# Design review: an antibody Fv against a Leptonema illini plasmid stabilization protein

The starting design is an antibody Fv that sits across two helices, and the short loop between them, on a plasmid stabilization system protein from Leptonema illini. All structures and binding effects described here are computed, and none has been tested experimentally.

Target sequence: MKRYKFGEHARQELILTTKGYRAISASLSRRFVKEFQATLSTIRQFPEIGVQSYGGAQKFHLDVFKYTIVYIVLDDIVHIVAVAPQRKKPGYWKDRLRNIHQ

Starting design: VH: QVQLVQSGAEVKKPGASVKVSCKASGYTLTDFDMHWVRQAPGQGLEWMGETALFIDLITYNEKFKGKATMTRDTSTSTAYMELSSLRSEDTAVYYCTIGDKSGVPLAYWGQGTLVTVSS VL: DIVMTQTPLSLSVTPGQPASISCRSSQSLLDSNGNSYLEWYLQKPGQSPKLLIYKASNRASGVPDRFSGSGSGTDFTLKISRVEAEDVGVYYCFQGLQLPFTFGQGTKLEIK

In silico complex, binder last:
């Protein structure tokens, strides 16, 4: 299973989404975080499973919650670029790739 | 098997601080949320707050904001709760507790740490 | 905050007799999946609380079948079909639906 790192924007997106679900109920927030962790675990075991996207990034959807993990594999590390709501403008995260390639 | 082992009892003077530790074994610490619960002598249980350990997101019960500080060290699988500016009414047993895969938030409990604040 | 109200606060039971403890929440504990996020704990003298019942009616692993939970929404009941000496302690209901999480006041069960 490959190691992983959150980009700063992706980490903030995960935190804000989690807080958003907490405002509805703590149980809903727990369910979201569990599904996110399970999806990330799948990516770490099978890094090529995602759909190819801009700049060598890949996308993989959560099952129940309408979010997508955008990631790129560099130096055997899964870098999480975005925790993207599916309704958000495609590719809004593209500029974040400069910070990861540094 | 999930096990939570807490640091030993503490006796403190008013105005001091105390840091209670909770070491987890038998699971990956970041898979679950860590909670702290207090019980004053002869009293009921009070939820103090939660750390969502995966993203290190802390939510305090408003009653304990400014009194309690929750931290963690993932390299040693240990969570901490620090109580500041101790007063006699802070005398209590403090429990760490953690969720399970069924979605129960307080499934497994530490043995408790008695903190006594006396002059 | 969701207020959890237990009745009675104290209960004295002859061994072998049934016991019943009520818990009422100030707001519904149902989530969108139809689960009631209500737990029951037993704290035996000198011990940490232990989970008895989760999601209103499910027994935790290792809990004897003489313990049962029922109810939904705002009204919940813990029943012990035949009280034994090892059942002494304080019983708490707890809601895990909304922050801050809250406990009932506790019900002390004694053997007479």
């Amino acid at each position: 299973m490959k190691r992983y790192k959150f980009g700063e924007h992706a980490r903030q997106e995960l935190i804000l989404t989690t807080k958003g679900y907490r405002a509805i109920s703590a149980s809903l927030s727990r369910r979201f975080v569990k599904e996110f962790q399970a999806t990330l675990s799948t990516i770490r075991q099978f890094p090529e499973i995602g759909v190819q996207s801009y700049g060598g990034a890949q996308k993989f959807h959560l099952d129940v919650f309408k979010y997508t993990i955008v990631y790129i594999v560099l130096d055997d590390i899964v870098h999480i670029v975005a925790v993207a709501p599916q309704r958000k403008k495609p590719g809004y995260w593209k500029d974040r790739l400069r910070n990861i390639h540094q | 098997q999930v096990q939570l082992v807490q640091s030993g009892a503490e006796v403190k003077k008013p105005g001091a601080s105390v840091k209670v530790s909770c070491k987890a074994s038998g699971y990956t610490l970041t898979d679950f949320d860590m909670h702290w619960v207090r019980q004053a002598p002869g009293q009921g249980l009070e939820w103090m707050g939660e750390t969502a350990l995966f993203i290190d997101l802390i939510t305090y019960n408003e009653k304990f904001k400014g009194k309690a500080t929750m931290t963690r060290d993932t390299s040693t699988s240990t969570a901490y709760m620090e109580l500041s500016s101790l007063r006699s009414e802070d005398t209590a047993v403090y429990y760490c507790t953690i969720g399970d895969k069924s979605g129960v938030p307080l499934a497994y409990w530490g043995q408790g740490t008695l903190v006594t604040v006396s002059s | 905050d969701i207020v959890m109200t237990q009745t009675p606060l104290s209960l004295s039971v002859t061994p072998g007799q049934p016991a019943s403890i009520s818990c009422r929440s100030s707001q519904s504990l149902l989530d969108s999946n139809g689960n009631s996020y209500l737990e029951w704990y037993l704290q035996k003298p000198g011990q940490s609380p232990k989970l008895l019942i989760y999601k209103a009616s499910n027994r935790a692993s290792g809990v004897p079948d003489r313990f049962s939970g029922s109810g939904s929404g705002t009204d919940f009941t813990l029943k012990i079909s035949r009280v034994e000496a090892e059942d002494v302690g304080v019983y708490y209901c707890f809601q895990g639906l909304q922050l801050p999480f809250t406990f009932g006041q506790g019900t002390k069960l004694e053997i007479k």

Numbering is sequential along each chain. Heavy-chain F54, I55 and L57, in CDR-H2, lie against the target helix running from R11 to I24, with heavy-chain F54 also reaching the second helix. Heavy-chain E50 and T59 engage target R22, and CDR-H3 meets target R30. The light chain covers target S25, A26 and S27, while light-chain D31 pairs with target R31.

Each trial is compared with the incumbent, the best design so far.

## 1. Heavy-chain E50Y

Tyrosine replaces heavy-chain E50, which forms a salt bridge with target R22. The variant is predicted to bind much more weakly and yields no reliable pose. The likely cost is leaving the arginine with a bulky neutral ring instead of an opposite charge.

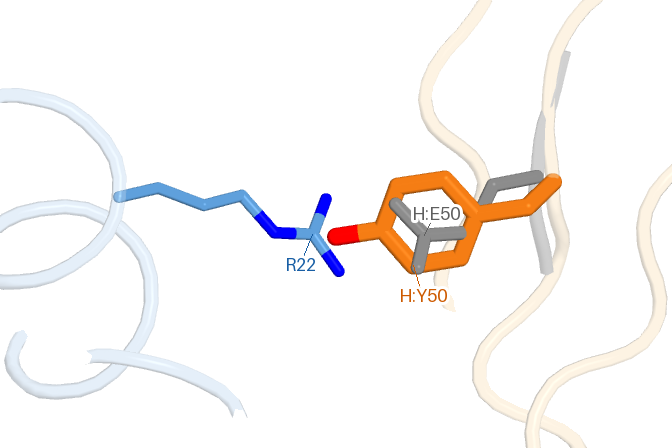
Heavy-chain E50Y is overlaid on the earlier pose, with the old side chain gray, the new one orange and target R22 blue. These views use one predicted model apiece and draw its polar contacts as dashes; the text counts only contacts that most of the models share.

## 2. Heavy-chain F54L

Heavy-chain F54, nestled among target F6, L14, F36, Q37 and L40, becomes leucine. Predicted binding is weaker, and the new contacts are uncertain. Leucine is still hydrophobic, but probably fills this largely nonpolar patch less completely than the ring.

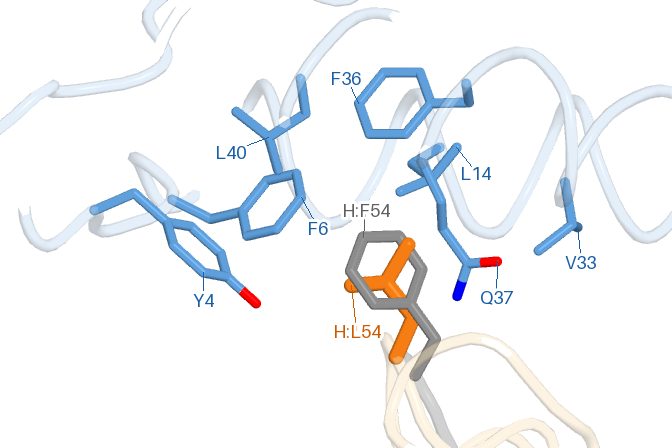
Heavy-chain F54L is shown among target residues including F6, L14, F36 and L40.

## 3. Heavy-chain L57Q

Heavy-chain L57 rests against target K19 and R22, and here becomes glutamine. The replacement is predicted to be very harmful. The binder cannot be placed reliably, but a neutral amide plausibly sacrifices packing against these long side chains without offering a compensating charge.

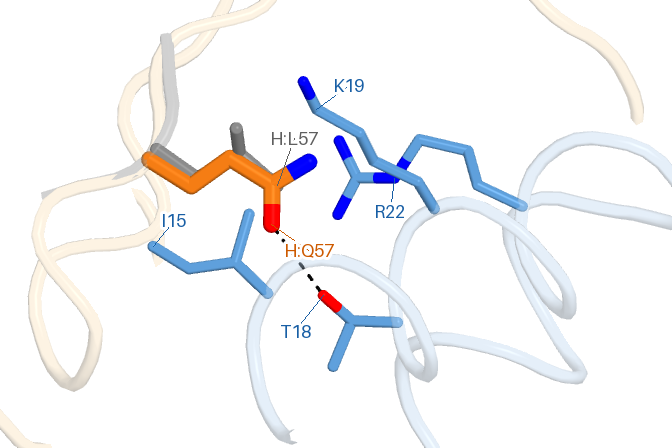
Heavy-chain L57Q appears with target I15, T18, K19 and R22.

## 4. Heavy-chain F54Y + light-chain Y37T

This trial adds a hydroxyl to heavy-chain F54 in the nonpolar patch and shrinks light-chain Y37, a CDR-L1 residue touching target S27. Predicted binding is much weaker. No dependable pose emerges, and this trial alone cannot separate the two effects.

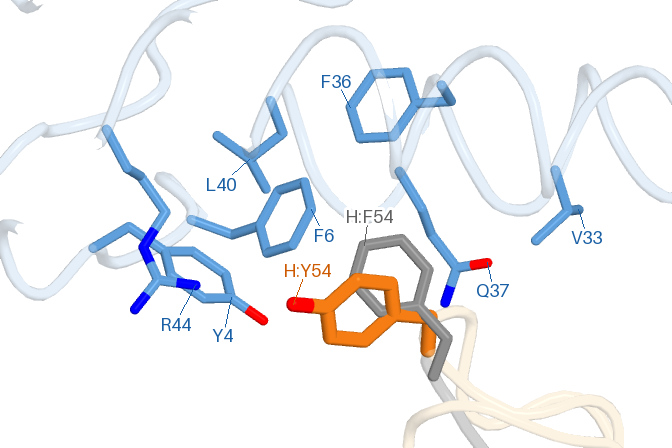
Heavy-chain F54Y is overlaid on the earlier pose near target F6, F36, Q37, L40 and R44.

## 5. Heavy-chain F54Y

Heavy-chain F54, the ring against target F6, L14 and F36, now changes alone. The variant is predicted to bind much more weakly, again without a trustworthy pose. Burying a hydroxyl among nonpolar groups may be the problem. This replacement could account for trial 4 by itself, leaving the effect of light-chain Y37T unknown.

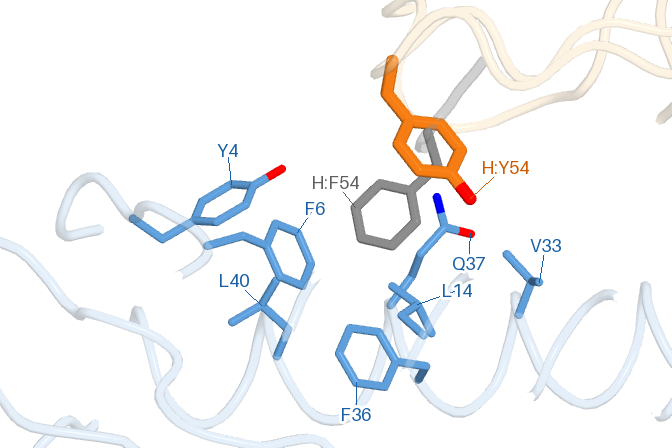
Heavy-chain F54Y is superimposed on the earlier pose beside target F6, L14, V33 and F36.

## 6. Light-chain L97S

Serine replaces light-chain L97 in CDR-L3, which leans on target S25 and shares a backbone hydrogen bond with target A26. This is predicted to be very harmful. The pose is unresolved, though losing nonpolar bulk might loosen the loop that makes this bond.

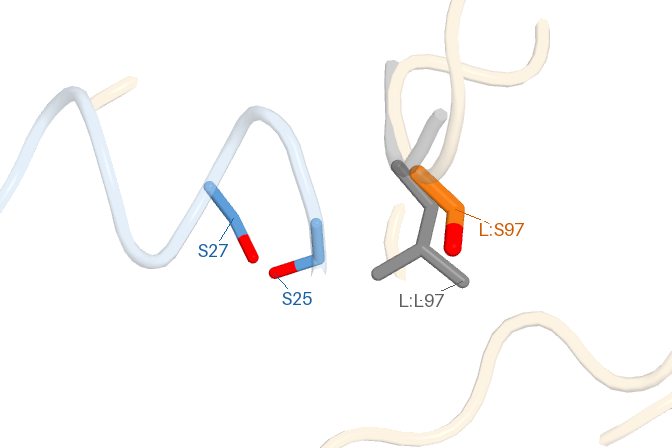
Light-chain L97S is overlaid on the earlier pose with target S25 and S27.

## 7. Light-chain N33D

Light-chain N33 in CDR-L1, which only grazes target R31, becomes aspartate. The variant is predicted to bind more tightly and displaces the starting design as the incumbent.

The aspartate lies against target R31 and forms a salt bridge with it. Light-chain S32 and Y37 gain hydrogen bonds to the same arginine, and light-chain D31 gains one to target S25. Adding charge with little change in shape appears to organize the loop around the arginine.

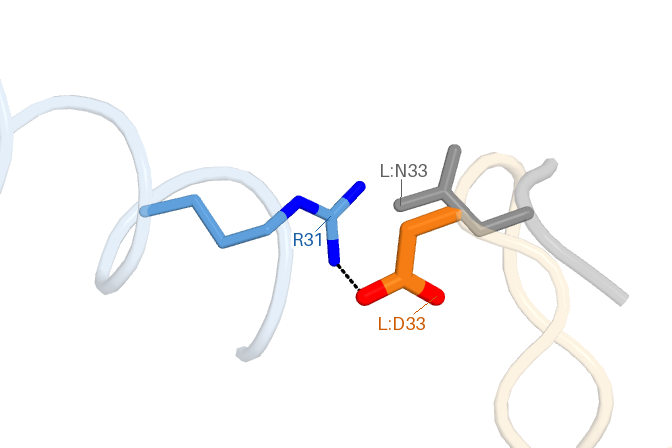
Light-chain N33D is shown with target R31.

## 8. Heavy-chain E50V

Valine replaces heavy-chain E50, the salt-bridge partner of target R22. Predicted binding is much weaker, and no reliable pose results. Since both a large and a small neutral residue fare poorly here, the lost charge is the likeliest common cause.

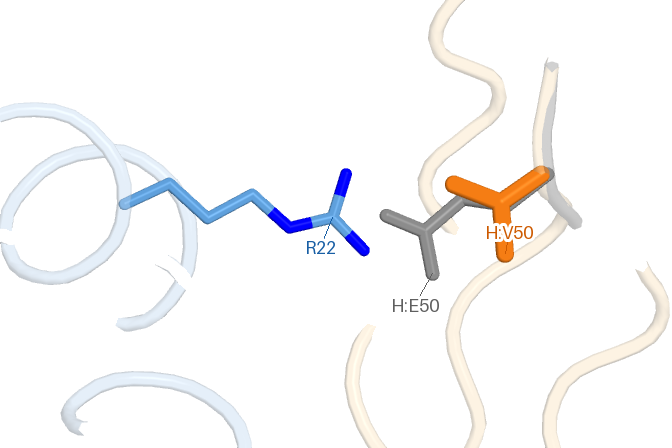
Heavy-chain E50V is overlaid on the earlier pose beside target R22.

## 9. Heavy-chain L57E

Heavy-chain L57, lying against target K19 and R22, becomes glutamate. The replacement is predicted to be harmless but brings no clear gain, so the incumbent keeps leucine.

The glutamate contacts target I15 and K19 and forms a salt bridge with the lysine. Its charge may repay the loss of leucine as glutamine cannot, although trial 3 uses a different incumbent.

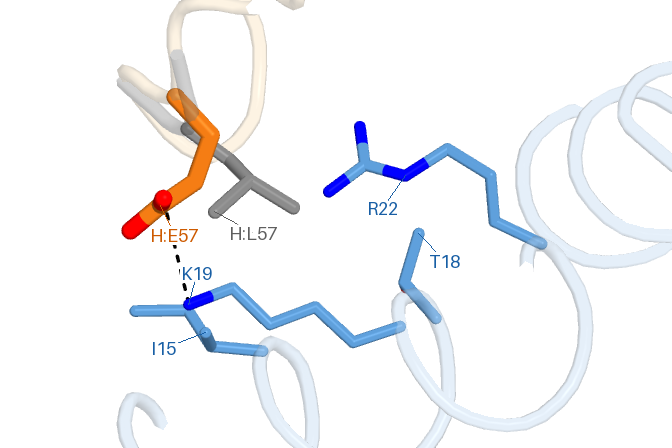
Heavy-chain L57E appears with target I15, T18, K19 and R22.

## 10. Heavy-chain I55W

Tryptophan replaces heavy-chain I55, which fits against target L14, I15 and T18. The variant is predicted to bind much more weakly. The tryptophan finds no consistent contact, and heavy-chain L57 loses touch with target R22. The ring is probably too large for this spot on the helix.

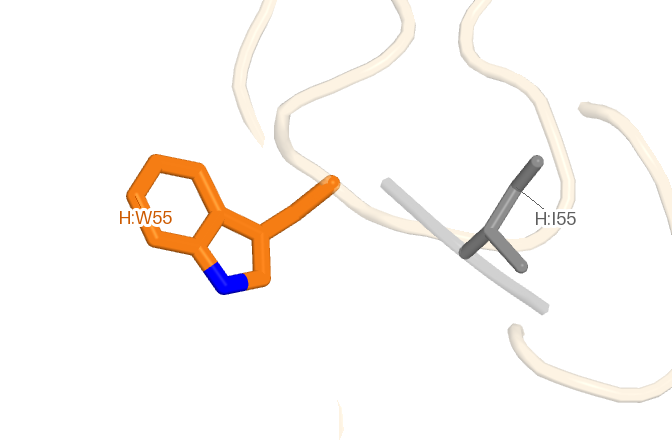
Heavy-chain I55W is shown with the earlier binder overlaid on the new pose.

## 11. Light-chain Y37S

Light-chain Y37, which touches target S27 and hydrogen-bonds to target R31, becomes serine. Predicted binding is weaker.

Serine only brushes target S27. Light-chain D31 loses its bonds to target S25 and R31, and light-chain L99 leaves target A26. The tyrosine thus seems to support neighboring contacts as well as its own.

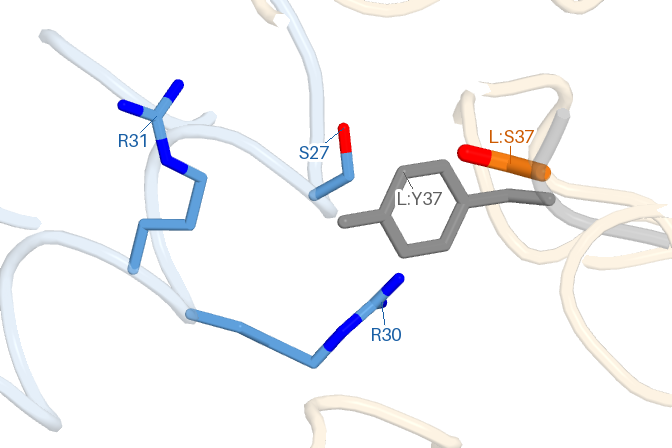
Light-chain Y37S is shown with target S27, R30 and R31.

## 12. Light-chain D33N + L97I

Light-chain D33, paired with target R31, reverts to asparagine, while light-chain L97, against target S25 and A26, becomes isoleucine. The combination is predicted to be very harmful.

The asparagine makes no salt bridge, and the isoleucine keeps only the backbone bond to target A26. Light-chain D31 loses its hydrogen bonds to target S25 and S27, and heavy-chain L57 leaves target R22. Trial 7 suggests that the lost charge contributes, but isoleucine's share is unknown.

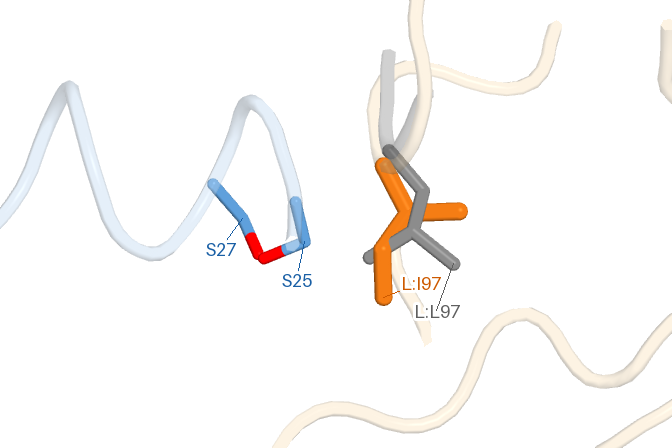
Light-chain L97I appears beside target S25 and S27.

## 13. Heavy-chain I55L + light-chain D31G

Leucine replaces heavy-chain I55 against target L14, I15 and T18. Glycine replaces light-chain D31, which bonds to target S25, S27 and R31. Predicted binding is much weaker.

Leucine keeps target L14 and T18, whereas glycine makes no lasting contact. Heavy-chain L57, heavy-chain G103 and light-chain Y37 also lose contacts with target R22, R30 and R31, respectively. Removing the aspartate looks like the larger disruption, though neither replacement is tested alone.

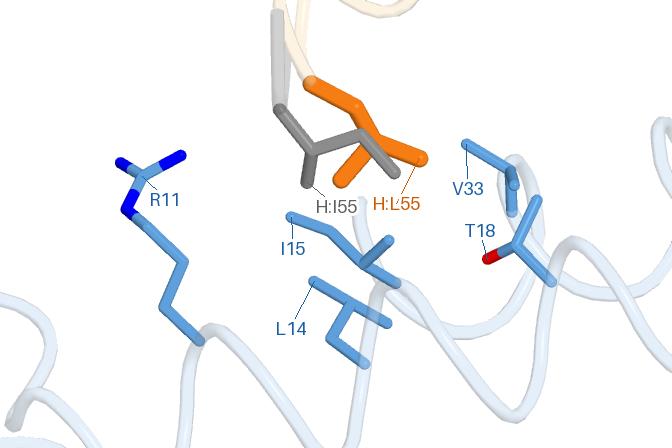
Heavy-chain I55L is shown with target R11, L14, I15, T18 and V33.

## 14. Light-chain L97V + L99D

In CDR-L3, valine replaces light-chain L97 beside target S25, and aspartate replaces light-chain L99, which touches target A26. The variant is predicted to bind more tightly and becomes the incumbent.

Valine gives up packing against target S25 but retains the backbone bond to A26, while aspartate forms a salt bridge with target R22. At that arginine, heavy-chain T59 trades its hydrogen bond for packing and heavy-chain L57 loses contact. Light-chain Y37 also loses its bond to target R31. The new charge pair plausibly outweighs these losses, but the gain can only be assigned to both replacements together.

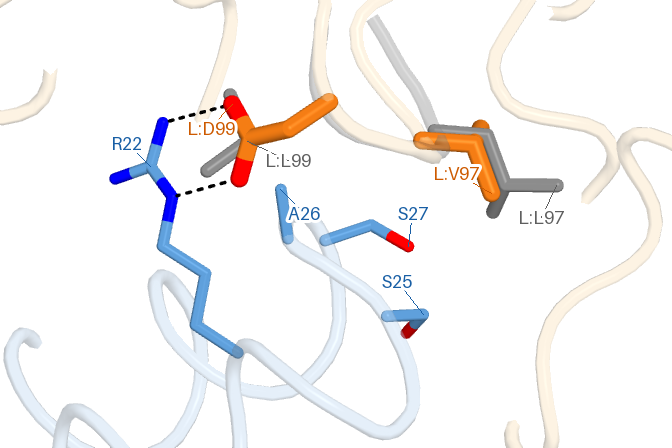
Light-chain L97V + L99D appears with target R22, S25, A26 and S27.

## 15. Heavy-chain A52L

Heavy-chain A52 in CDR-H2, which has no consistent target contact, becomes leucine. The replacement is predicted to be helpful and is carried forward.

Leucine reaches target V33, probably filling space that alanine leaves empty. Heavy-chain F54 gains target V33 while losing Y4 and L40, and heavy-chain I55 exchanges target T18 for F6. Heavy-chain D33 also forms a salt bridge with target K34, so a wider resettling may contribute.

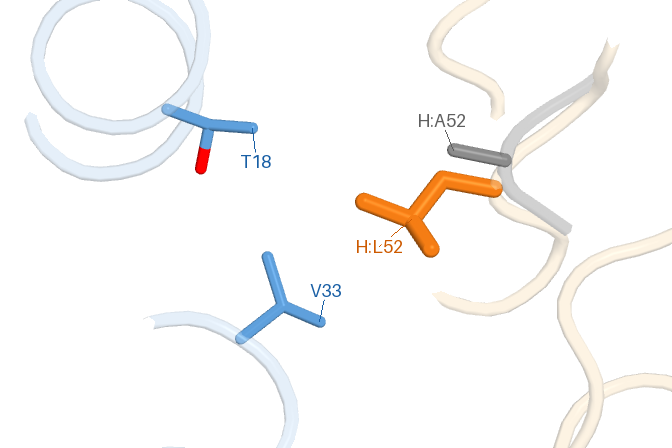
Heavy-chain A52L is shown with target T18 and V33.

## The resulting design

The best design overall carries heavy-chain A52L and light-chain N33D + L97V + L99D. It is predicted to bind much more tightly than the starting design, and its interface is modeled with confidence.

Final design: VH: QVQLVQSGAEVKKPGASVKVSCKASGYTLTDFDMHWVRQAPGQGLEWMGETLLFIDLITYNEKFKGKATMTRDTSTSTAYMELSSLRSEDTAVYYCTIGDKSGVPLAYWGQGTLVTVSS VL: DIVMTQTPLSLSVTPGQPASISCRSSQSLLDSDGNSYLEWYLQKPGQSPKLLIYKASNRASGVPDRFSGSGSGTDFTLKISRVEAEDVGVYYCFQGVQDPFTFGQGTKLEIK

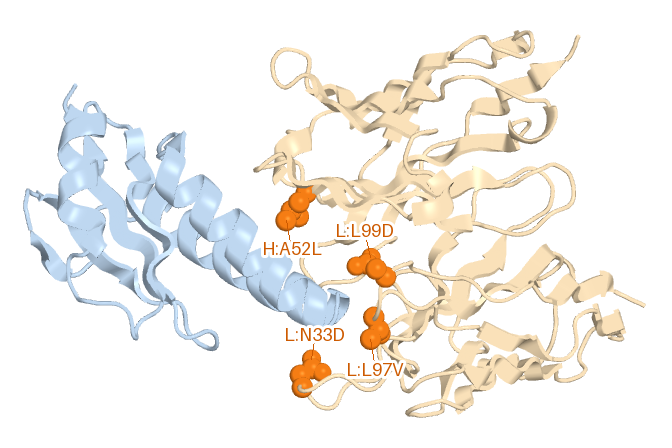
The whole final complex shows the target in pale blue and the binder in pale orange, with side chains that differ from the start as orange spheres.

## What this target wants from a binder

The predictions favor acidic side chains facing the target's basic ones: heavy-chain E50 and light-chain D99 at target R22, light-chain D31 and D33 at target R31, and heavy-chain D33 at target K34.

Against target F6, L14, V33 and F36, they favor a closely fitted hydrophobic CDR-H2, with heavy-chain L52, F54 and I55. Heavy-chain position 57 accepts leucine or glutamate. Near target S25 to S27, they favor light-chain Y37 and a nonpolar residue at light-chain position 97, either leucine or, alongside light-chain D99, valine.

The predictions argue against removing the charge at heavy-chain position 50, and against heavy-chain F54L, F54Y, I55W and L57Q. In the light chain, they disfavor serine at positions 37 and 97, and probably any loss of the CDR-L1 aspartates facing target R31.